The binder covered a largely nonpolar surface of its target, an NlpC/P60 domain-containing protein, where aromatic side chains from the strands and a short helix lay beside loops bearing leucine, proline and valine.

Target sequence: MNLVGKHYSKKNYNCAHFVSDWYKEKLGIEVPVINEFGLSFVVWMKRHFNEITKPCEHCLVLMINLDGSYHIGVYHDLGVWHNFNPSVGSGSVVKWTLGSVNSYYKKVSFHEWSK

Starting binder, a 78-residue minibinder: GPPRSVDDMTEEEKAAAIKRGAEKVAEVIARGGPPDAAIPEMDPAERVIMADKASRRKLIEQVPKLLKSPAFQAAMAQ

In silico complex, binder last:
Amino acid sequence: MNLVGKHYSKKNYNCAHFVSDWYKEKLGIEVPVINEFGLSFVVWMKRHFNEITKPCEHCLVLMINLDGSYHIGVYHDLGVWHNFNPSVGSGSVVKWTLGSVNSYYKKVSFHEWSK
Amino acid sequence: GPPRSVDDMTEEEKAAAIKRGAEKVAEVIARGGPPDAAIPEMDPAERVIMADKASRRKLIEQVPKLLKSPAFQAAMAQ
């Protein structure tokens, strides 16, 4: 996959851009760039995904930061791939275990493409 | 000996372990690693904090603040 290691940029390549690229490249699904901080993402996601209790390959992972803002990634190869900004240095596309994701974020949920 | 649970720790000991643990998590994250990669570097008191849901939440709440703090960013630049 050509997406690993791409540099984080809030404007040009954030978590939503990565997820959009993933779905296009891996599944041929057009997922628009979703504002990672807004209710428009939640509304769009509810229309196109079904929440599931256990992660599955290529499912969307919704992560809620402690401040309530949204962050997204994809589940692949037993991990969560996401374009993560550490706020210092360079952010990039990284793979975290579910344990790390559950520890770091306030809430984590899994969503499967519904059609 | 090392504490077995947060109930064996004073509030001062808990606060100190939370601070030390948060610094270790922030450092790992600043280098591009995941939070749980900090656990092998934690001392026994810090690991007790991470095992307790409420105390772990207090520790993790410090991490975004540390990552944005000028002191932490200056230390990482060295």

Every structure and every shift in binding described here was computed, and none was checked by experiment.

At the start, binder Ile29, Pro34, Pro35 and Ile60 together covered target Phe84, Pro86, Trp96 and Tyr104, while binder Asp36 hydrogen-bonded to target Thr97 and Ser100. Binder Arg57 and Glu61 rested against target Leu66, and binder Lys68 and Gln73 met target Ser87 and Val88, respectively. Each mutant was built on the best design so far, the baseline, and compared with it.

The A30L+D36P+K68F mutant was predicted to bind the target far less tightly than the baseline. Binder Ala30 had grazed target Pro86 and Val88, and binder Lys68 had leaned on target Ser87. Binder Asp36, in helix 2, had hydrogen-bonded through both side chain and backbone. Proline has neither a carboxylate nor a backbone NH, which made it a plausible cause, but the mutant could not be placed reliably and the three effects could not be separated.

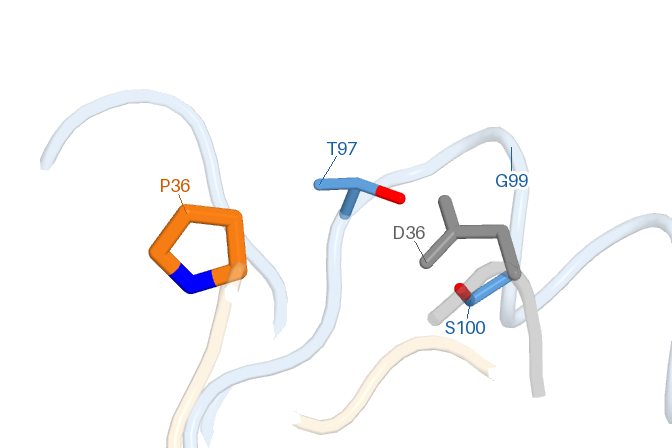
D36P near target Thr97 and Ser100, with the mutant laid onto the earlier pose, the old side chain gray, the new one orange and target residues blue. The close-ups each come from a single predicted structure, whose polar contacts are dashed; a bond that most other predictions lack is treated as absent in the text.

If tested, R57Q was expected to come out behind the baseline. The arginine in binder helix 4 had lain against target Leu66, whereas glutamine only brushed it. The long aliphatic stem of arginine can serve as a packing surface, and the shorter side chain probably lacked the reach, although loss of the charge may also have mattered.

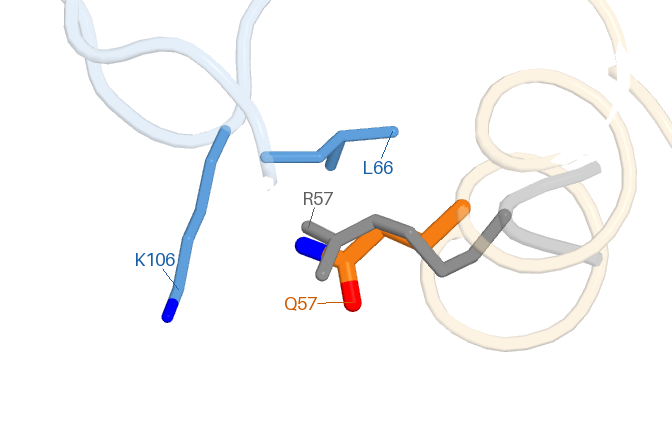
R57Q beside target Leu66 and Lys106.

What L67N did to predicted binding was essentially nothing. Binder Leu67, in helix 4, had made only glancing contact with target Pro86, Ser87, Val88 and Tyr104. Asparagine settled against target Val88, and binder Ile29 gained contact with target Trp96. The loosely engaged leucine apparently contributed little that a neutral polar residue could not match. The baseline stayed as it was.

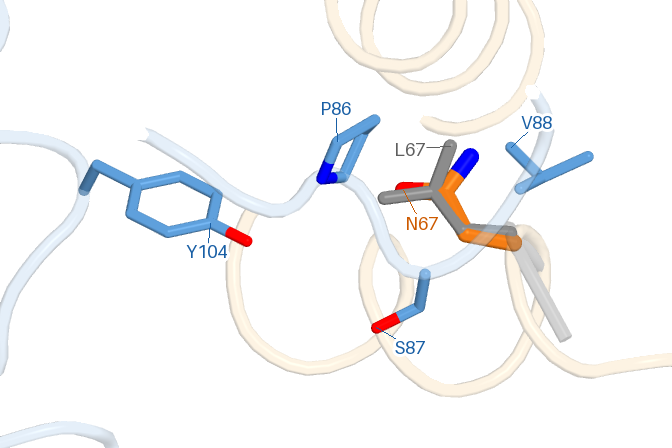
L67N with target Pro86, Ser87, Val88 and Tyr104.

Computed binding after P35W deteriorated sharply. Binder Pro35, at the start of helix 2, had nestled among target Trp96, Ser100 and Tyr104, and with tryptophan there no dependable binding geometry emerged. A compact proline ring sits well against aromatic faces and suits the first turn of a helix. The much larger indole probably did not fit the same space.

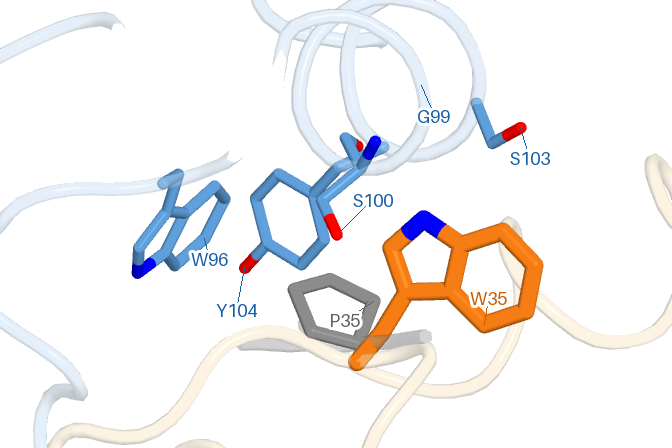
P35W among target Trp96, Ser100, Ser103 and Tyr104.

The P35R+R57G+K68D mutant was modelled as binding much more weakly than the baseline. Its position on the target was uncertain, so only the old contacts could be read: binder Pro35 against target Trp96, Ser100 and Tyr104, binder Arg57 against target Leu66, and binder Lys68 against target Ser87. A long charged side chain may have fitted the proline's niche poorly, and glycine and aspartate may have destabilized helix 4, but no single cause was isolated.

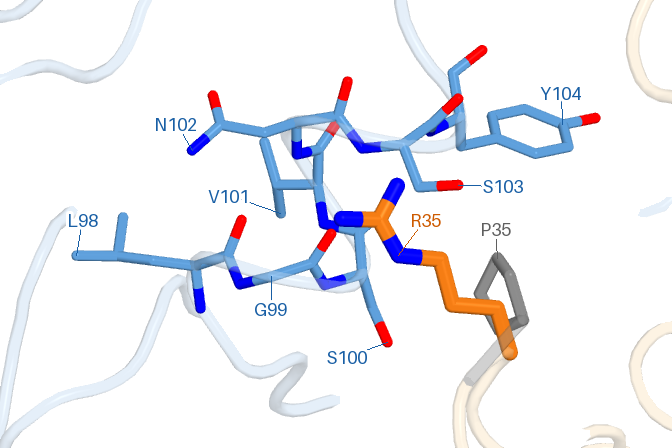
P35R, with the mutant laid onto the earlier pose, beside the target stretch from Leu98 to Tyr104.

In a test, M50Q+E61F+L67D would be expected to finish far behind the baseline. Binder Met50 had skimmed target Ser103, binder Glu61 had rested on target Leu66, and binder Leu67 had sat loosely by target Pro86, Ser87, Val88 and Tyr104. No trustworthy complex showed what replaced these contacts. Asparagine had been tolerated at binder position 67, so the charge of the similarly sized aspartate was one suspect, though either other replacement could have been responsible.

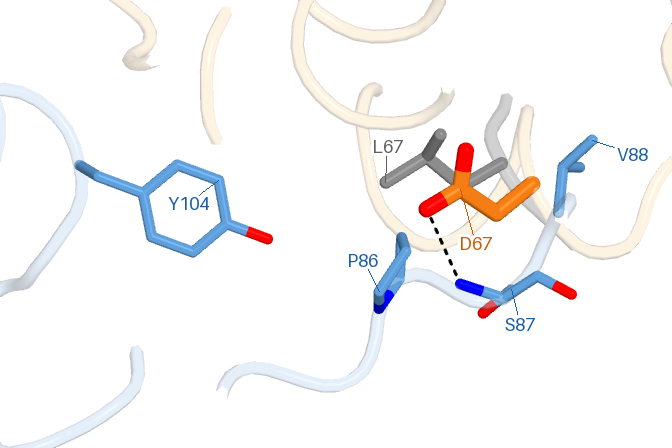
L67D near target Pro86, Ser87, Val88 and Tyr104.

The effect of V63A on predicted binding was to reduce it. Binder Val63, in helix 4, had only just reached target Tyr104, yet the alanine mutant could not be positioned with confidence. So faint a contact did not explain the result. The valine may have helped hold the binder's own helices in register.

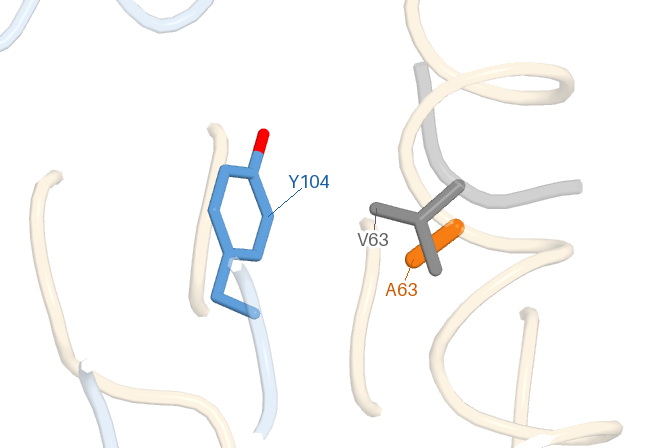
V63A next to target Tyr104.

Modelled binding after R57D+I60T+L67E fell steeply. Binder Arg57 had covered target Leu66, binder Ile60 had pressed on target Tyr104, and binder Leu67 had bordered the target loop around Pro86. The mutant gave no reliable arrangement. Together the replacements made this face of helix 4 more polar and acidic, which would probably raise the cost of shedding water against a nonpolar surface.

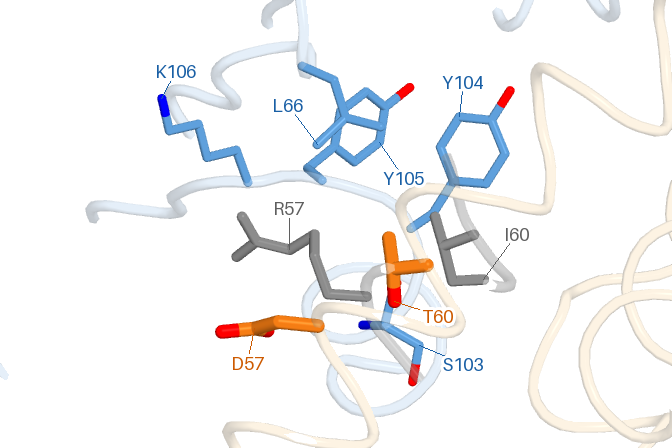
I60T and R57D with target Leu66, Tyr104, Tyr105 and Lys106.

The I29Y mutant was predicted to hold the target far less tightly than the baseline. From helix 1, binder Ile29 had fitted against target Phe84, Pro86 and Tyr104, and the tyrosine version found no convincing placement. Aromatic neighbours did not guarantee room for another ring. The site seemed too confined for tyrosine, or unable to satisfy its hydroxyl.

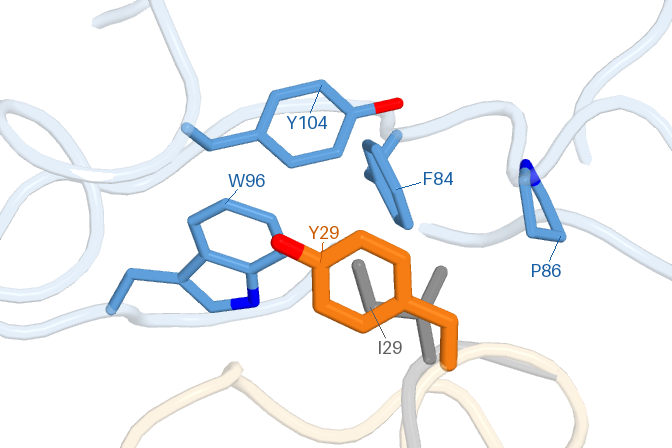
I29Y among target Phe84, Pro86, Trp96 and Tyr104.

If tested, I29L+G33E+Q73R was expected to come out ahead of the baseline. Binder Leu29 kept target Phe84 and Tyr104 and exchanged target Pro86 for Trp96. In the binder loop, Gly33 had grazed target Trp96, while Glu33 made no lasting contact. Binder Arg73 stayed on target Val88 and added a hydrogen bond to the backbone of target Ser87, and binder Val63 closed onto target Tyr104. Either the packing or the new bond could have helped. All three replacements were carried into the new baseline.

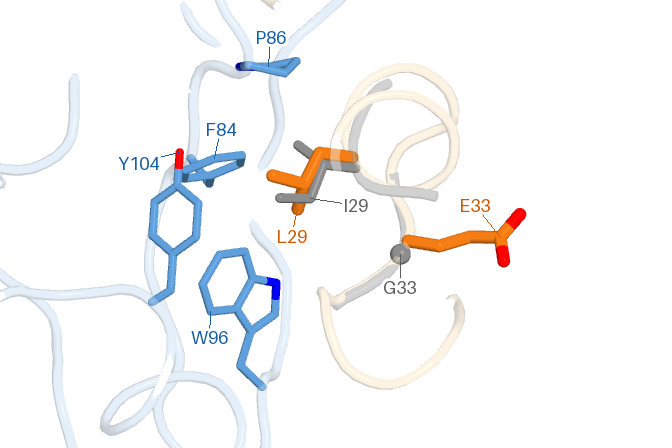
I29L and G33E with target Phe84, Pro86, Trp96 and Tyr104.

What R56A+R57V+E61L did to computed binding was weaken it. Binder Ala56 lost the arginine's light touch on target Ser103. Binder Arg57 had by now been hydrogen-bonding to the backbone of target Tyr105, and valine kept no stable contact. Binder Leu61 met target Leu66 as glutamate had, and binder Asp36 gained packing against target Ser100. The missing hydrogen bond was a likely contributor, in keeping with R57Q, although it was not isolated here.

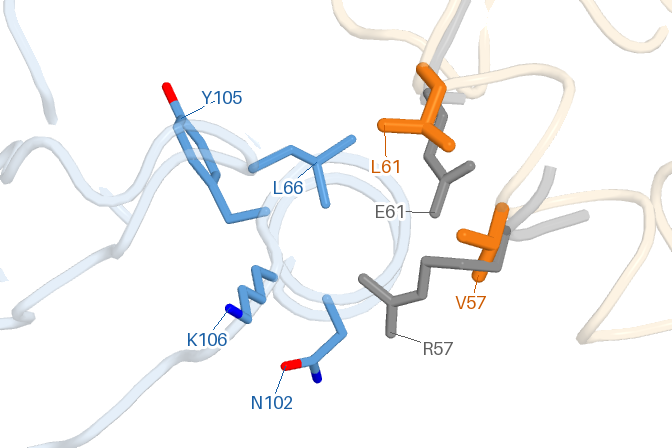
R57V and E61L near target Leu66, Asn102, Tyr105 and Lys106.

Predicted binding after L29I deteriorated. The restored isoleucine touched the same target residues as leucine, Phe84, Trp96 and Tyr104, but binder Val63 lost its packing against target Tyr104, as did binder Leu67 against target Pro86. This reversal isolated a benefit of leucine. Isoleucine branches closer to the backbone, and that difference in shape may have altered how neighbouring helix 4 sat on the target.

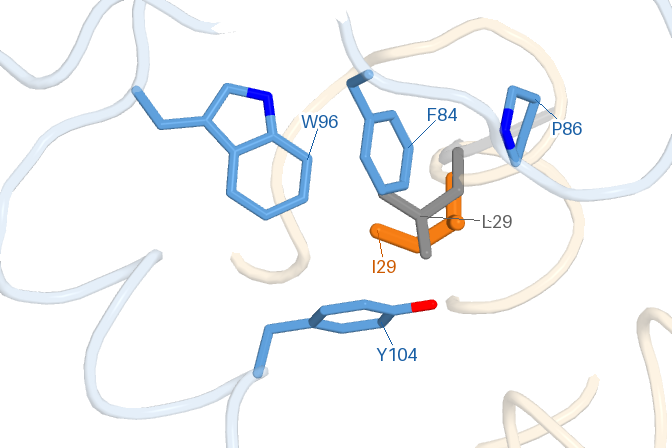
L29I surrounded by target Phe84, Pro86, Trp96 and Tyr104.

The F72Q mutant was computed to bind less tightly than the baseline. Binder Phe72, in helix 5, had lain against target Val88, while glutamine found no consistent partner. Binder Arg73 also lost both its bond to the backbone of target Ser87 and its contact with target Val88, and binder Val63 came away from target Tyr104. The ring probably both covered the valine and held helix 5 in place.

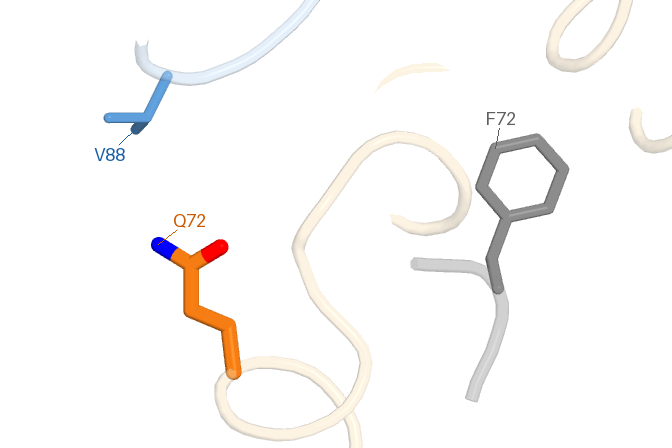
F72Q beside target Val88, with the old binder laid onto the new pose.

Put to a test, P64I would be expected to outperform the baseline. Both proline and isoleucine at this helix 4 position contacted target Leu66. Binder Arg56 gained packing against target Ser103, while binder Val63 lost its packing against target Tyr104. Isoleucine may have offered the target leucine more nonpolar surface, and restoring a backbone NH may have made the helix more regular. The replacement was kept in the baseline.

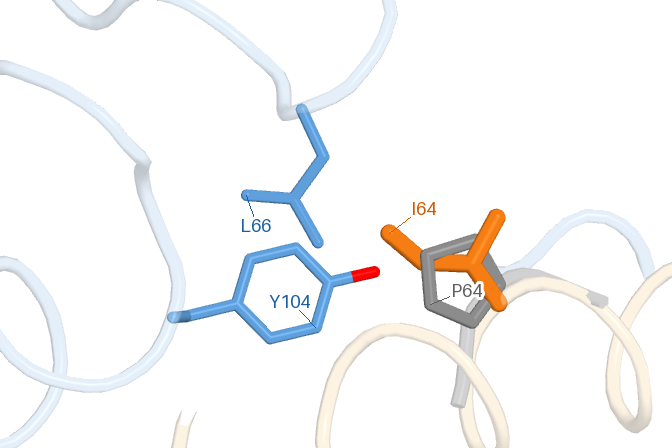
P64I with target Leu66 and Tyr104.

The effect of R73Q on modelled binding was to improve it. Glutamine, the starting residue at this helix 5 position, retained both the hydrogen bond to the backbone of target Ser87 and the contact with target Val88, so the contacts did not explain the gain. The bond evidently needed no positive charge, and a shorter neutral side chain may have been less costly to fix in place. This mutant became the baseline.

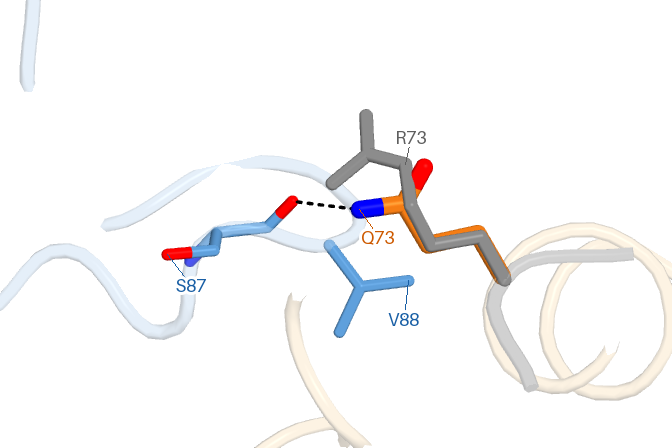
R73Q next to target Ser87 and Val88.

Predicted binding after I60V remained comparable to the baseline. Binder Ile60 had bridged target Leu66 and Tyr104, and valine reached both despite being one carbon smaller. A branched nonpolar side chain seemed sufficient at either size. With no advantage to the replacement, isoleucine stayed.

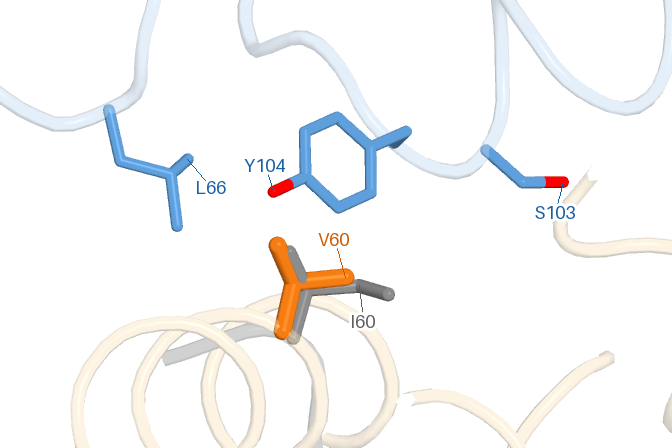
I60V near target Leu66, Ser103 and Tyr104.

The best design overall was the baseline reached with R73Q, which differed from the start by I29L+G33E+P64I. It was predicted to bind far better than the starting binder, and its interface was modelled with confidence.

Final sequence: GPPRSVDDMTEEEKAAAIKRGAEKVAEVLARGEPPDAAIPEMDPAERVIMADKASRRKLIEQVIKLLKSPAFQAAMAQ

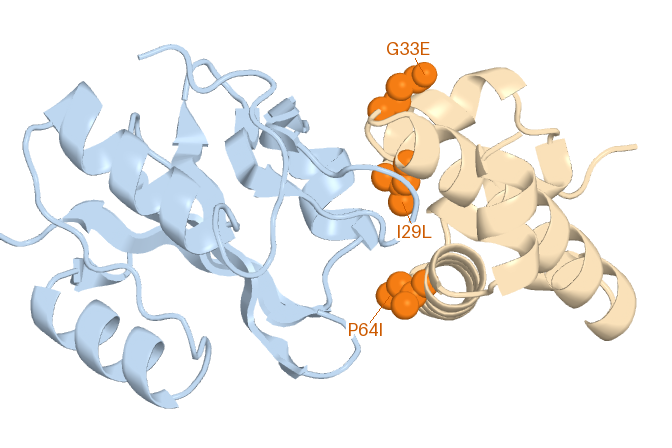
The whole final complex, with the target pale blue, the binder pale orange and the side chains that differ from the start as orange spheres.

The predictions favored compact nonpolar side chains against the target's aromatic patch of Phe84, Trp96 and Tyr104. On the binder, that meant leucine at 29, the prolines at 34 and 35, and isoleucine or valine at 60. Binder Ile64 joined Ile60 and Glu61 around target Leu66, while binder Phe72 was preferred to glutamine near target Val88, which binder Met76 also covered. Polar contacts bordered this packing: binder Asp36 bonded to target Thr97 and Ser100, binder Arg57 to the backbone of target Ser103, Tyr105 and Lys106, and binder Gln73, ultimately preferred to arginine, to the backbone of target Ser87. Binder Glu33 was carried along without evidence of its own benefit.

The predictions disfavored a large aromatic ring at binder position 29 or 35, a shorter side chain at 57, and trimming Val63 to alanine despite its faint contact. Proline at binder position 36 and added acidic residues along the contact face of helix 4 also looked best avoided, although those appeared only in combination with other replacements.